Editing a nanobody against a bacterial immunity protein

The target is immunity protein 22 of a polymorphic toxin system from Burkholderiaceae, or possibly one domain of it. The site spans helices, strands and loops, and mixes acidic side chains with nonpolar and aromatic ones.

Target sequence: MGHMHKDLKVSAWIGKFSGAHDLIHYVETGYDPSGNSTNQFWSEIGISWFDDDFREASILSSGNDTLADELQEFSYGETFADELFRRLTQMRQPGMDGLILLYDFDYPNVGGQRLRSRVAFVGTFDYRK

Starting nanobody (VHH) sequence: EVQLVESGGGLVQPGGSLRLSCAASGFYFGFYAMGWFRQAPGQEREFVAAIGITGRRTDYSDSAEGRFTISRDNAKNTVYLQMNSLKPEDTGVYFCARRRLFRRSTRNAVWGQGTQVTVSS

This is the structural model for those sequences.
Amino acid sequence: MGHMHKDLKVSAWIGKFSGAHDLIHYVETGYDPSGNSTNQFWSEIGISWFDDDFREASILSSGNDTLADELQEFSYGETFADELFRRLTQMRQPGMDGLILLYDFDYPNVGGQRLRSRVAFVGTFDYRK
Amino acid sequence: EVQLVESGGGLVQPGGSLRLSCAASGFYFGFYAMGWFRQAPGQEREFVAAIGITGRRTDYSDSAEGRFTISRDNAKNTVYLQMNSLKPEDTGVYFCARRRLFRRSTRNAVWGQGTQVTVSS
């Protein structure tokens, strides 16, 4: 399943990671011996490619005390952080601190995502530039 | 805590070259796009070059295209600007910038202290 470009949409996932190094390895693009790109995050959410320059990722603080402020710090976060915050507080479990955002991407809900994935899809949100 | 430290500026004659470096610390460098901006006295800070998270995408201002090359070494947490064929109008303070997305915008940028580049006879 390929990349689905959609201006002014951002899609979000949350998962458990042992820290930023672990999250970086999960989302980074590697290359096999034939020169084909590989990416653990893409594989698990059922896409074949995404432009990593439209991806943001971060390890959030534990709990929700500073969450709203942290979400404001992502690109254009002031325009979608409130709705993302509401979704996260409904579904976030202890240790779900790794947030991944794909900008200009309207993820088809759950059709391609593997059942045993490190991340849970939070939602797709409108944002403004 | 977040720090960007530029170096490599100096005085150079027209036609000369300089290589700027920006050492990053206090954040996870591999999650961010990076850029170079410059500011001449009495002028607004202007875009020079940007590079995406992986180093594969680059963008340049019209004045920099063909003369400057931005690059990054994620293992060393460093972004570079190779400046060739320097002209007096390139004179200014050059700032390294951290951004989450690959863009020319200064919105939500984190800045270094800058390094002076002076191009004169």
């Amino acid at each position: 399943m390929g990349h689905m470009h959609k201006d002014l949409k951002v899609s979000a996932w949350i998962g458990k990671f042992s820290g930023a190094h672990d999250l970086i390895h999960y989302v980074e693009t590697g290359y096999d011996p034939s020169g084909n790109s590989t990416n653990q995050f893409w594989s698990e959410i059922g896409i074949s490619w995404f432009d990593d320059d439209f991806r943001e990722a971060s390890i959030l603080s534990s709990g929700n005390d500073t969450l709203a402020d942290e979400l404001q710090e992502f690109s254009y976060g002031e325009t979608f952080a409130d709705e993302l915050f509401r979704r996260l507080t409904q579904m976030r479990q202890p240790g779900m601190d790794g947030l991944i955002l794909l900008y200009d991407f309207d993820y088809p809900n759950v059709g391609g995502q593997r059942l045993r994935s490190r991340v849970a899809f939070v939602g797709t949100f409108d944002y403004r530039k | 805590e977040v720090q960007l430290v530029e170096s490599g500026g100096g005085l150079v004659q027209p036609g000369g070259s300089l290589r700027l470096s920006c050492a990053a610390s206090g954040f996870y460098f591999g999650f961010y796009a990076m850029g170079w901006f410059r500011q001449a006295p009495g002028q607004e800070r202007e875009f020079v070059a940007a590079i995406g998270i992986t180093g594969r995408r680059t963008d340049y201002s019209d004045s920099a295209e063909g003369r400057f090359t931005i690059s990054r070494d994620n293992a060393k947490n460093t972004v570079y600007l190779q400046m060739n064929s320097l002209k007096p109008e390139d004179t200014g303070v050059y700032f390294c910038a951290r951004r989450r997305l690959f863009r020319r915008s200064t919105r939500n940028a984190v800045w270094g202290q800058g390094t002076q580049v002076t191009v004169s006879s």

The binder's CDR1 loop lies against a target helix bearing Ala20 and Ile24, and CDR2 meets the target loop around Asp51 and Asp53. CDR3 covers the target's Glu56 and the stretch from Phe74 to Glu78. Each candidate is made from the template, meaning the best design so far. All structures and effects on binding are computed rather than measured, and reflect how a predictive model judges the interface.

The first candidate carries T54S in CDR2, where Thr54 only grazes the target's Asp52 and Asp53. Predicted affinity is about unchanged, and the starting design remains the template. The backbone of Ser54 hydrogen-bonds to Asp53, and the threonine methyl group appears dispensable.

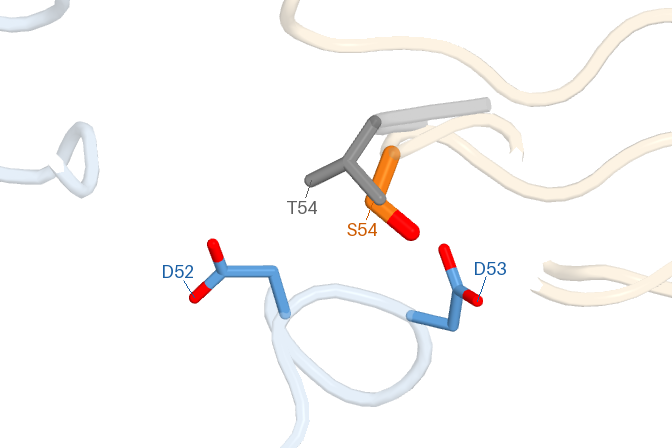
T54S is shown with the old side chain in gray, the new one in orange, and target residues Asp52 and Asp53 in blue. These views use one predicted model apiece and draw its polar contacts as dashes; the description keeps to bonds found in a majority of the models.

R56I+R100K replaces two binder arginines. Arg56 in CDR2 has no stable contact, while Arg100 in CDR3 rests against the target's Glu56 and Phe74 and hydrogen-bonds to the backbone of Ala57. The pair is inferior by the score and is dropped. The model cannot place this binder reliably. Lysine may be a poor substitute for arginine despite its charge, but either edit could be responsible.

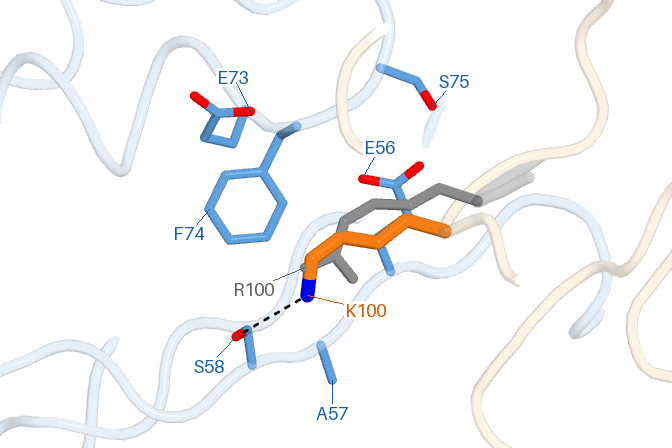
R100K is shown near target residues Glu56, Ala57 and Phe74.

Y28R alters a CDR1 tyrosine that lies on the target's Ala20 and Ile24. Predicted affinity falls, so Tyr28 stays. No dependable binding geometry emerges, though it is plausible that this nonpolar patch suits an aromatic ring better than a flexible, charged side chain.

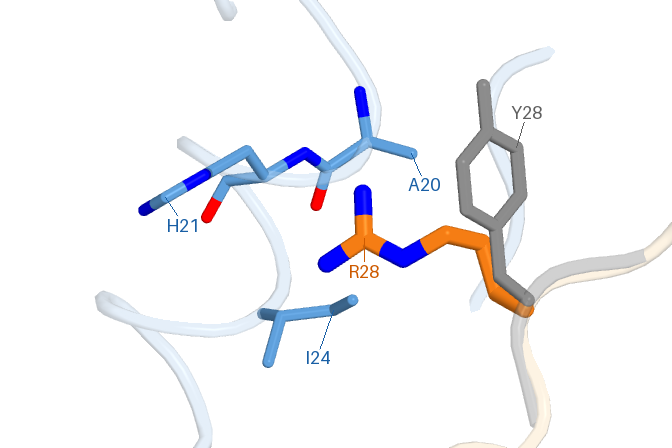
Y28R is overlaid on the template's pose beside target residues Ala20, His21 and Ile24.

R100L changes only the arginine that meets the target's Glu56, Ala57 and Phe74. This candidate is inferior to the template by the score, and its placement is uncertain. Leucine offers neither a positive charge beside Glu56 nor a side-chain hydrogen bond, which may explain the loss.

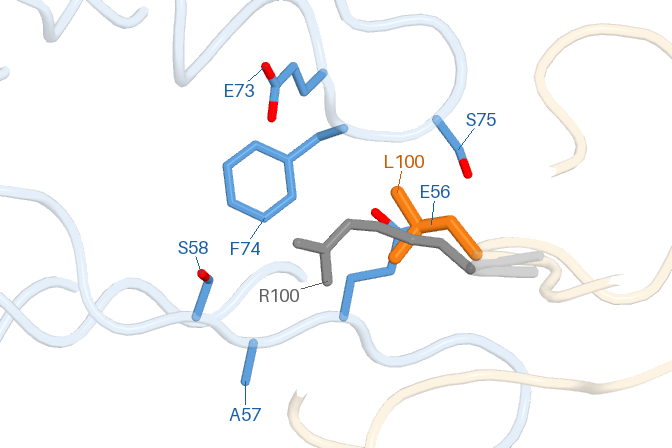
R100L is overlaid on the template's pose near target residues Glu56, Ala57 and Phe74.

In CDR1, F31L replaces a ring that touches the target's Leu23, Ile24 and Ala57. Predicted affinity rises, and this candidate becomes the template. Leu31 keeps only the contact with Ile24, while the backbone of the binder's Leu101 gains hydrogen bonds to the target's Glu56 and Ser75. The smaller residue might let CDR3 settle differently, but the local contacts do not explain the gain.

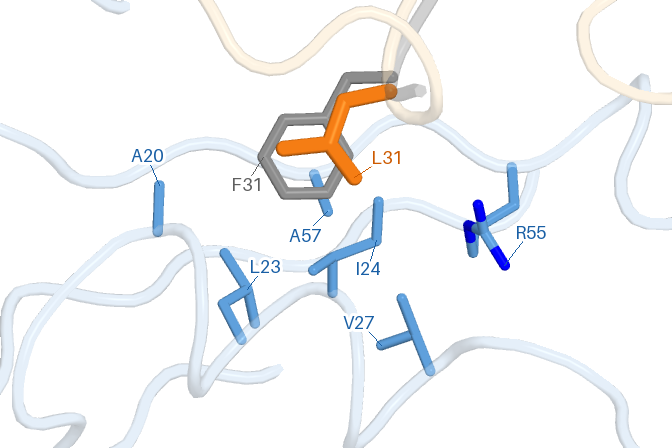
F31L is shown among target residues Leu23, Ile24, Val27 and Ala57.

L101K edits a CDR3 leucine nestled among the target's Phe54, Glu56, Ser75 and Tyr103. Predicted affinity falls sharply, and the edit is discarded. The model finds no convincing placement for the binder. A charged amine is probably costly to bury in this partly aromatic recess, even with a glutamate nearby.

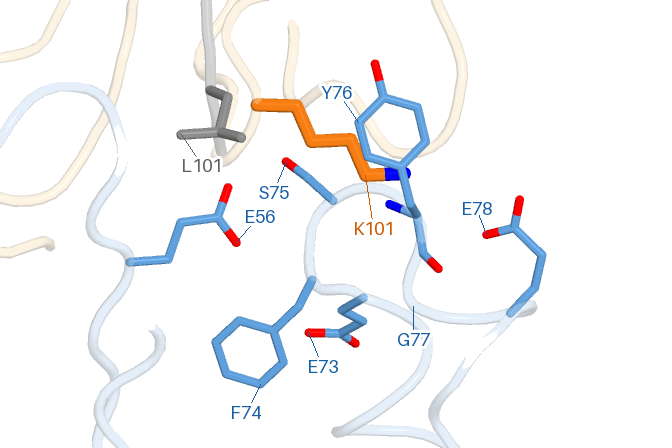
L101K is overlaid on the template's pose near target residues Glu56, Phe74, Ser75 and Tyr76.

F102I+S105D changes two more CDR3 residues. Phe102 brushes the target's Asp53, and Ser105 makes no lasting contact. The candidate is superior by the score, so both edits join F31L in the template. Neither new residue touches the target consistently, and the binder's Leu101 loses its backbone hydrogen bond to the target's Glu56. The contacts leave the improvement unexplained, and neither edit can be credited alone.

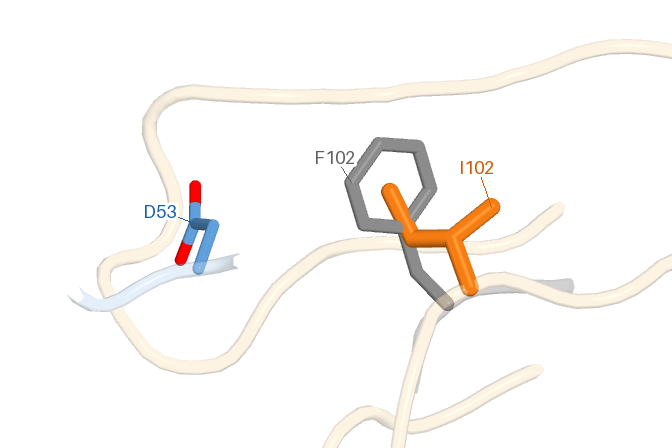
F102I is shown beside target residue Asp53.

R100N puts a short, neutral amide in place of the arginine, which in this template leans on the target's Glu56 and Phe74. Predicted affinity falls, and Arg100 is retained. Asn100 touches Glu56 and hydrogen-bonds to it and to the backbone of the target's Glu73, but no longer lies against Phe74. These bonds apparently cannot replace arginine's reach and charge.

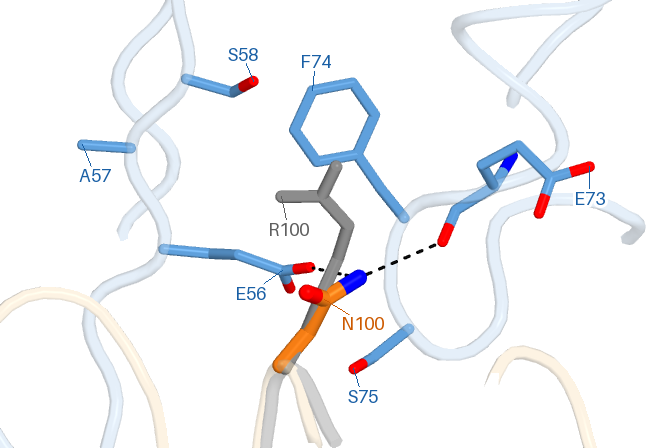
R100N is shown with target residues Glu56, Glu73 and Phe74.

Next comes T54S+L101F. The binder's Thr54 now sits against the target's Asp52 and Asp53 and hydrogen-bonds to the latter, while Leu101 occupies its recess by the target's Phe54 and Tyr103. By the score, the pair is far inferior and is set aside. Ser54 keeps the hydrogen bonds, but Phe101 rests only on the target's Glu56 and Phe74, and the binder shifts. CDR1 loses contacts with the target's Ala20 and Ile24, and the binder's Arg57 switches its salt bridge from Asp51 to Glu56. Since T54S alone is neutral in the starting design, the bulky ring is the likelier cause.

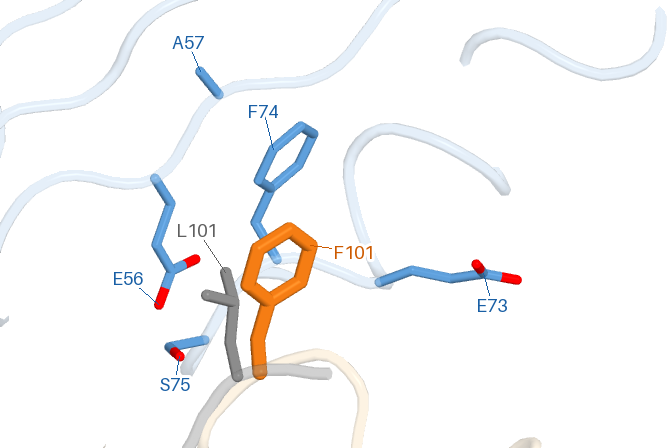
L101F is shown near target residues Glu56, Phe74 and Ser75, with the old binder overlaid on the new pose.

N108Y enlarges a CDR3 residue that skims the target's Gln72, Glu73 and Phe74. Predicted affinity falls, leaving the template as it is. Tyr108 lies against Gln72 and Glu73, and the binder's Arg100 gains a hydrogen bond to the target's Ser58. These added contacts give no clear reason for the decline.

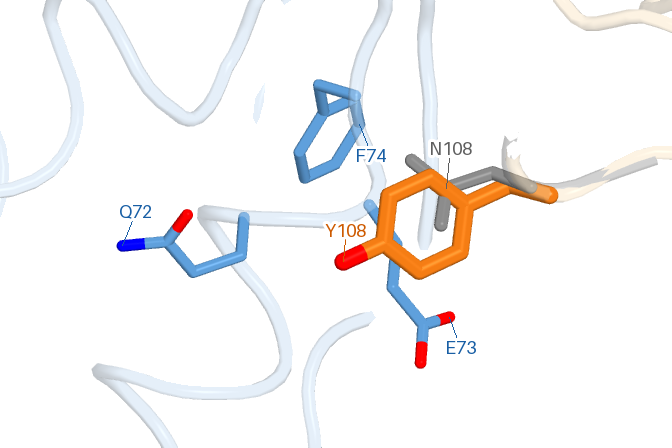
N108Y is shown beside target residues Gln72, Glu73 and Phe74.

L31F restores the original ring where the binder's Leu31 touches the target's Ile24. Predicted affinity holds about level, and Leu31 stays. Phe31 regains contact with the target's Leu23 and Ala57. Leucine's earlier advantage may therefore depend on the surrounding sequence, or partly reflect variation between predictions.

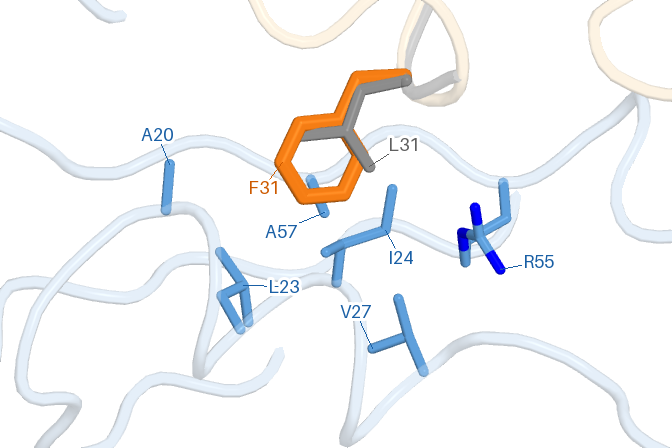
L31F is shown among target residues Leu23, Ile24 and Ala57.

L101H brings a polar ring to the position enclosed by the target's Phe54, Glu56, Ser75 and Tyr103. The result is inferior by the score, and leucine is kept. His101 hydrogen-bonds to Glu56 but leaves Phe54 and Tyr103. The binder shifts much as it does with Phe101, giving up CDR1 contacts and the salt bridge to the target's Asp51. A ring at this position seems to fit poorly enough to disturb distant parts of the interface.

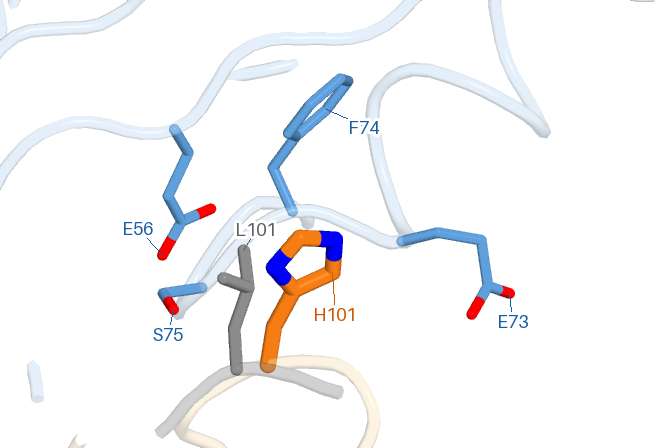
L101H is shown near target residues Glu56, Glu73, Phe74 and Ser75, with the old binder overlaid on the new pose.

T54H+R56K edits CDR2, where Thr54 engages the target's Asp52 and Asp53 and Arg56 only just reaches Asp53. Predicted affinity falls steeply, and neither edit is kept. His54 hydrogen-bonds to Asp52 but loses threonine's bonds to Asp53, and Lys56 has no stable partner. The binder's Arg57 trades its backbone hydrogen bond to Asp53 for a salt bridge. Disrupted bonding around Asp53 is a plausible cause, although the two edits cannot be separated.

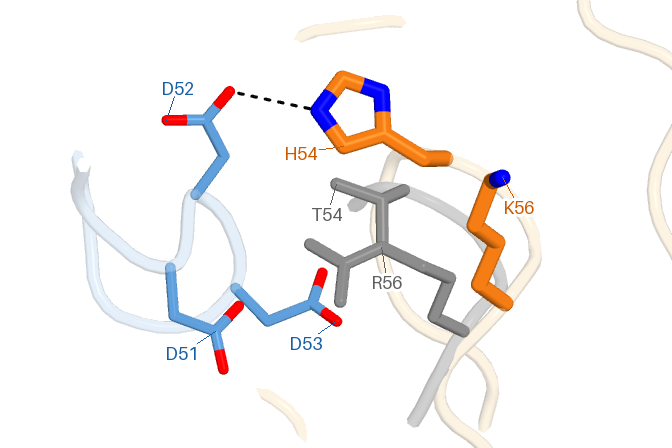
T54H+R56K is shown with target residues Asp51, Asp52 and Asp53.

With R100H, histidine replaces the arginine lying across the target's Glu56 and Phe74. The candidate is far inferior by the score and is dropped. His100 touches both residues and hydrogen-bonds to Glu56, so the contacts alone do not account for the loss. Histidine is shorter and mostly neutral, which again suggests that length and charge matter here.

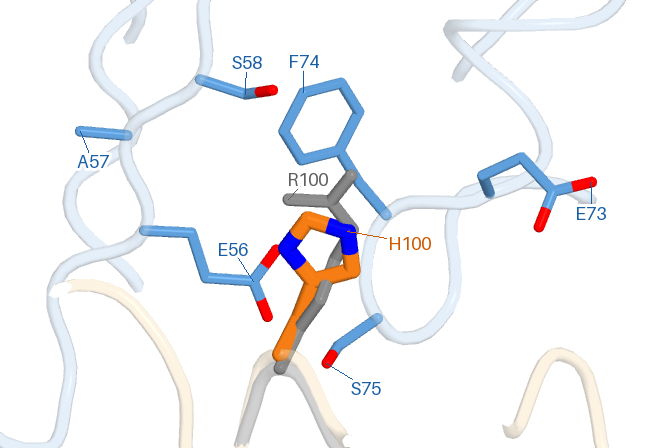
R100H is shown near target residues Glu56, Glu73 and Phe74.

I53V+N108R spans two loops. The binder's Ile53 hydrogen-bonds through its backbone to the target's Asp53, and Asn108 lightly touches the target from Gln72 to Phe74. Predicted affinity falls, so the template stands. Val53 keeps the backbone bond, though neighboring Thr54 loses its close packing with Asp53. Arg108 forms a salt bridge with the target's Glu73 and hydrogen-bonds to the backbone of Gln72. Looser CDR2 packing or a large residue at position 108 could be at fault.

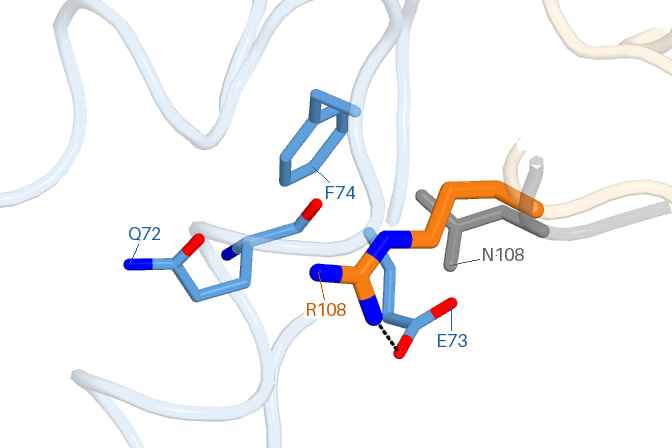
N108R is shown beside target residues Gln72, Glu73 and Phe74.

G30R adds a side chain in CDR1, where Gly30 has only a glancing contact with the target's Arg55. Predicted affinity rises, and the edit enters the template. Arg30 lies against the target's Glu28 and forms a salt bridge with it. The gain probably comes from reaching an unused acidic partner while leaving the existing contacts intact.

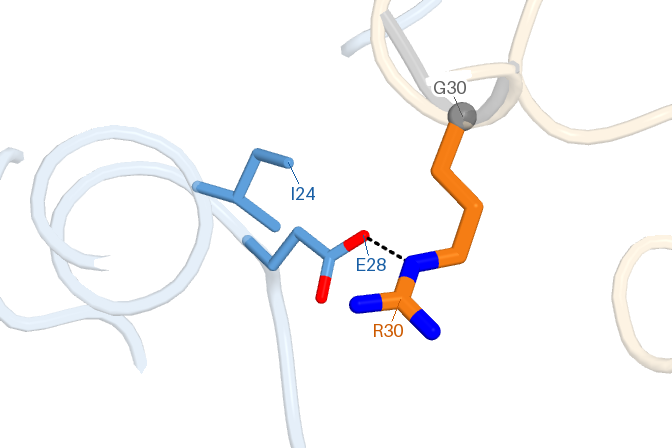
G30R is shown with target residues Ile24 and Glu28.

L31V shortens the adjacent binder residue, which rests on the target's Ile24. The score puts candidate and template about even, and Leu31 remains. Val31 touches both Ile24 and the target's Glu28, suggesting that this position accepts nonpolar side chains of several sizes.

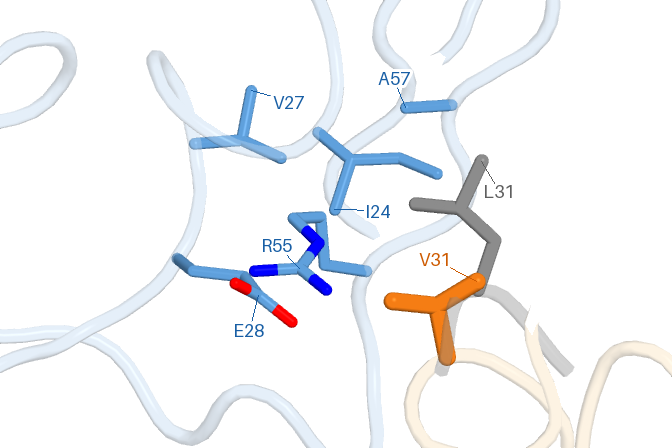
L31V is shown among target residues Ile24, Val27 and Glu28.

R100L is now made in the current template, where Arg100 contacts the target's Glu56 and Phe74 and hydrogen-bonds to the backbone of Glu73. Predicted affinity falls by a wide margin, and arginine stays. Leu100 still meets Glu56 and Phe74 but lacks the charge and the hydrogen bond, so nonpolar contact alone appears insufficient.

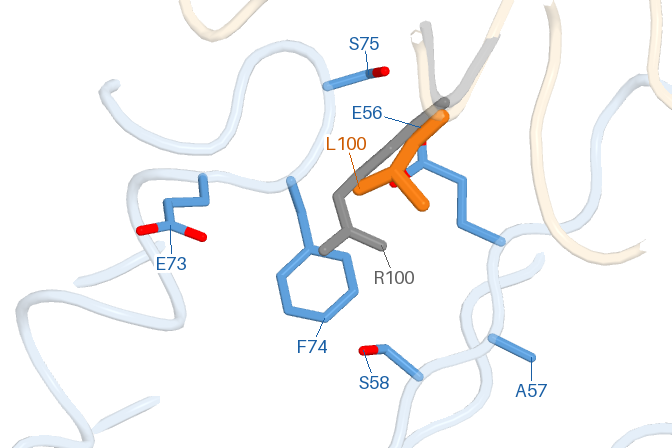
R100L is shown with target residues Glu56, Glu73 and Phe74.

The best design overall carries G30R+F31L+F102I+S105D. Its predicted affinity is far above that of the starting nanobody, and its interface is modelled with confidence.

Final sequence: EVQLVESGGGLVQPGGSLRLSCAASGFYFRLYAMGWFRQAPGQEREFVAAIGITGRRTDYSDSAEGRFTISRDNAKNTVYLQMNSLKPEDTGVYFCARRRLIRRDTRNAVWGQGTQVTVSS

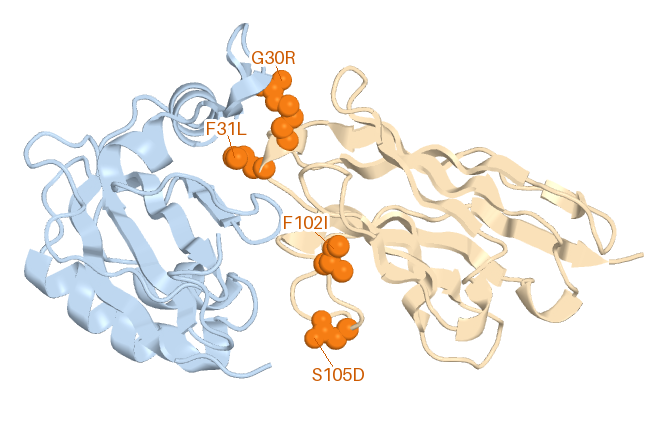
The final complex is shown with the target in pale blue, the binder in pale orange, and the side chains that differ from the start as orange spheres.

The predictions favor a binder built around Arg100 and Leu101 in CDR3. Position 100 appears to need arginine's long, positive side chain across the target's Glu56 and Phe74, since leucine, asparagine and histidine all do worse, as does lysine within a paired edit. Position 101 favors leucine's compact, nonpolar shape against the target's Phe54 and Tyr103, and a ring or positive charge there is best avoided. Ile102 and Asp105 are favored as a pair, for reasons the contacts do not reveal.

In CDR1, the predictions favor tyrosine over arginine at position 28, an arginine at 30 to pair with the target's Glu28, and a nonpolar residue at 31 against the target's Ile24. In CDR2, a small hydroxyl-bearing residue at 54 suits the target's Asp53. The binder's Arg57 and Arg107 form modelled salt bridges with the target's Asp51 and Glu78, although no edit tests them. Positive charge is not rewarded everywhere on this acidic site, and neither candidate with a larger residue at 108 improves on asparagine. New contacts seem most useful when they leave the central ones undisturbed.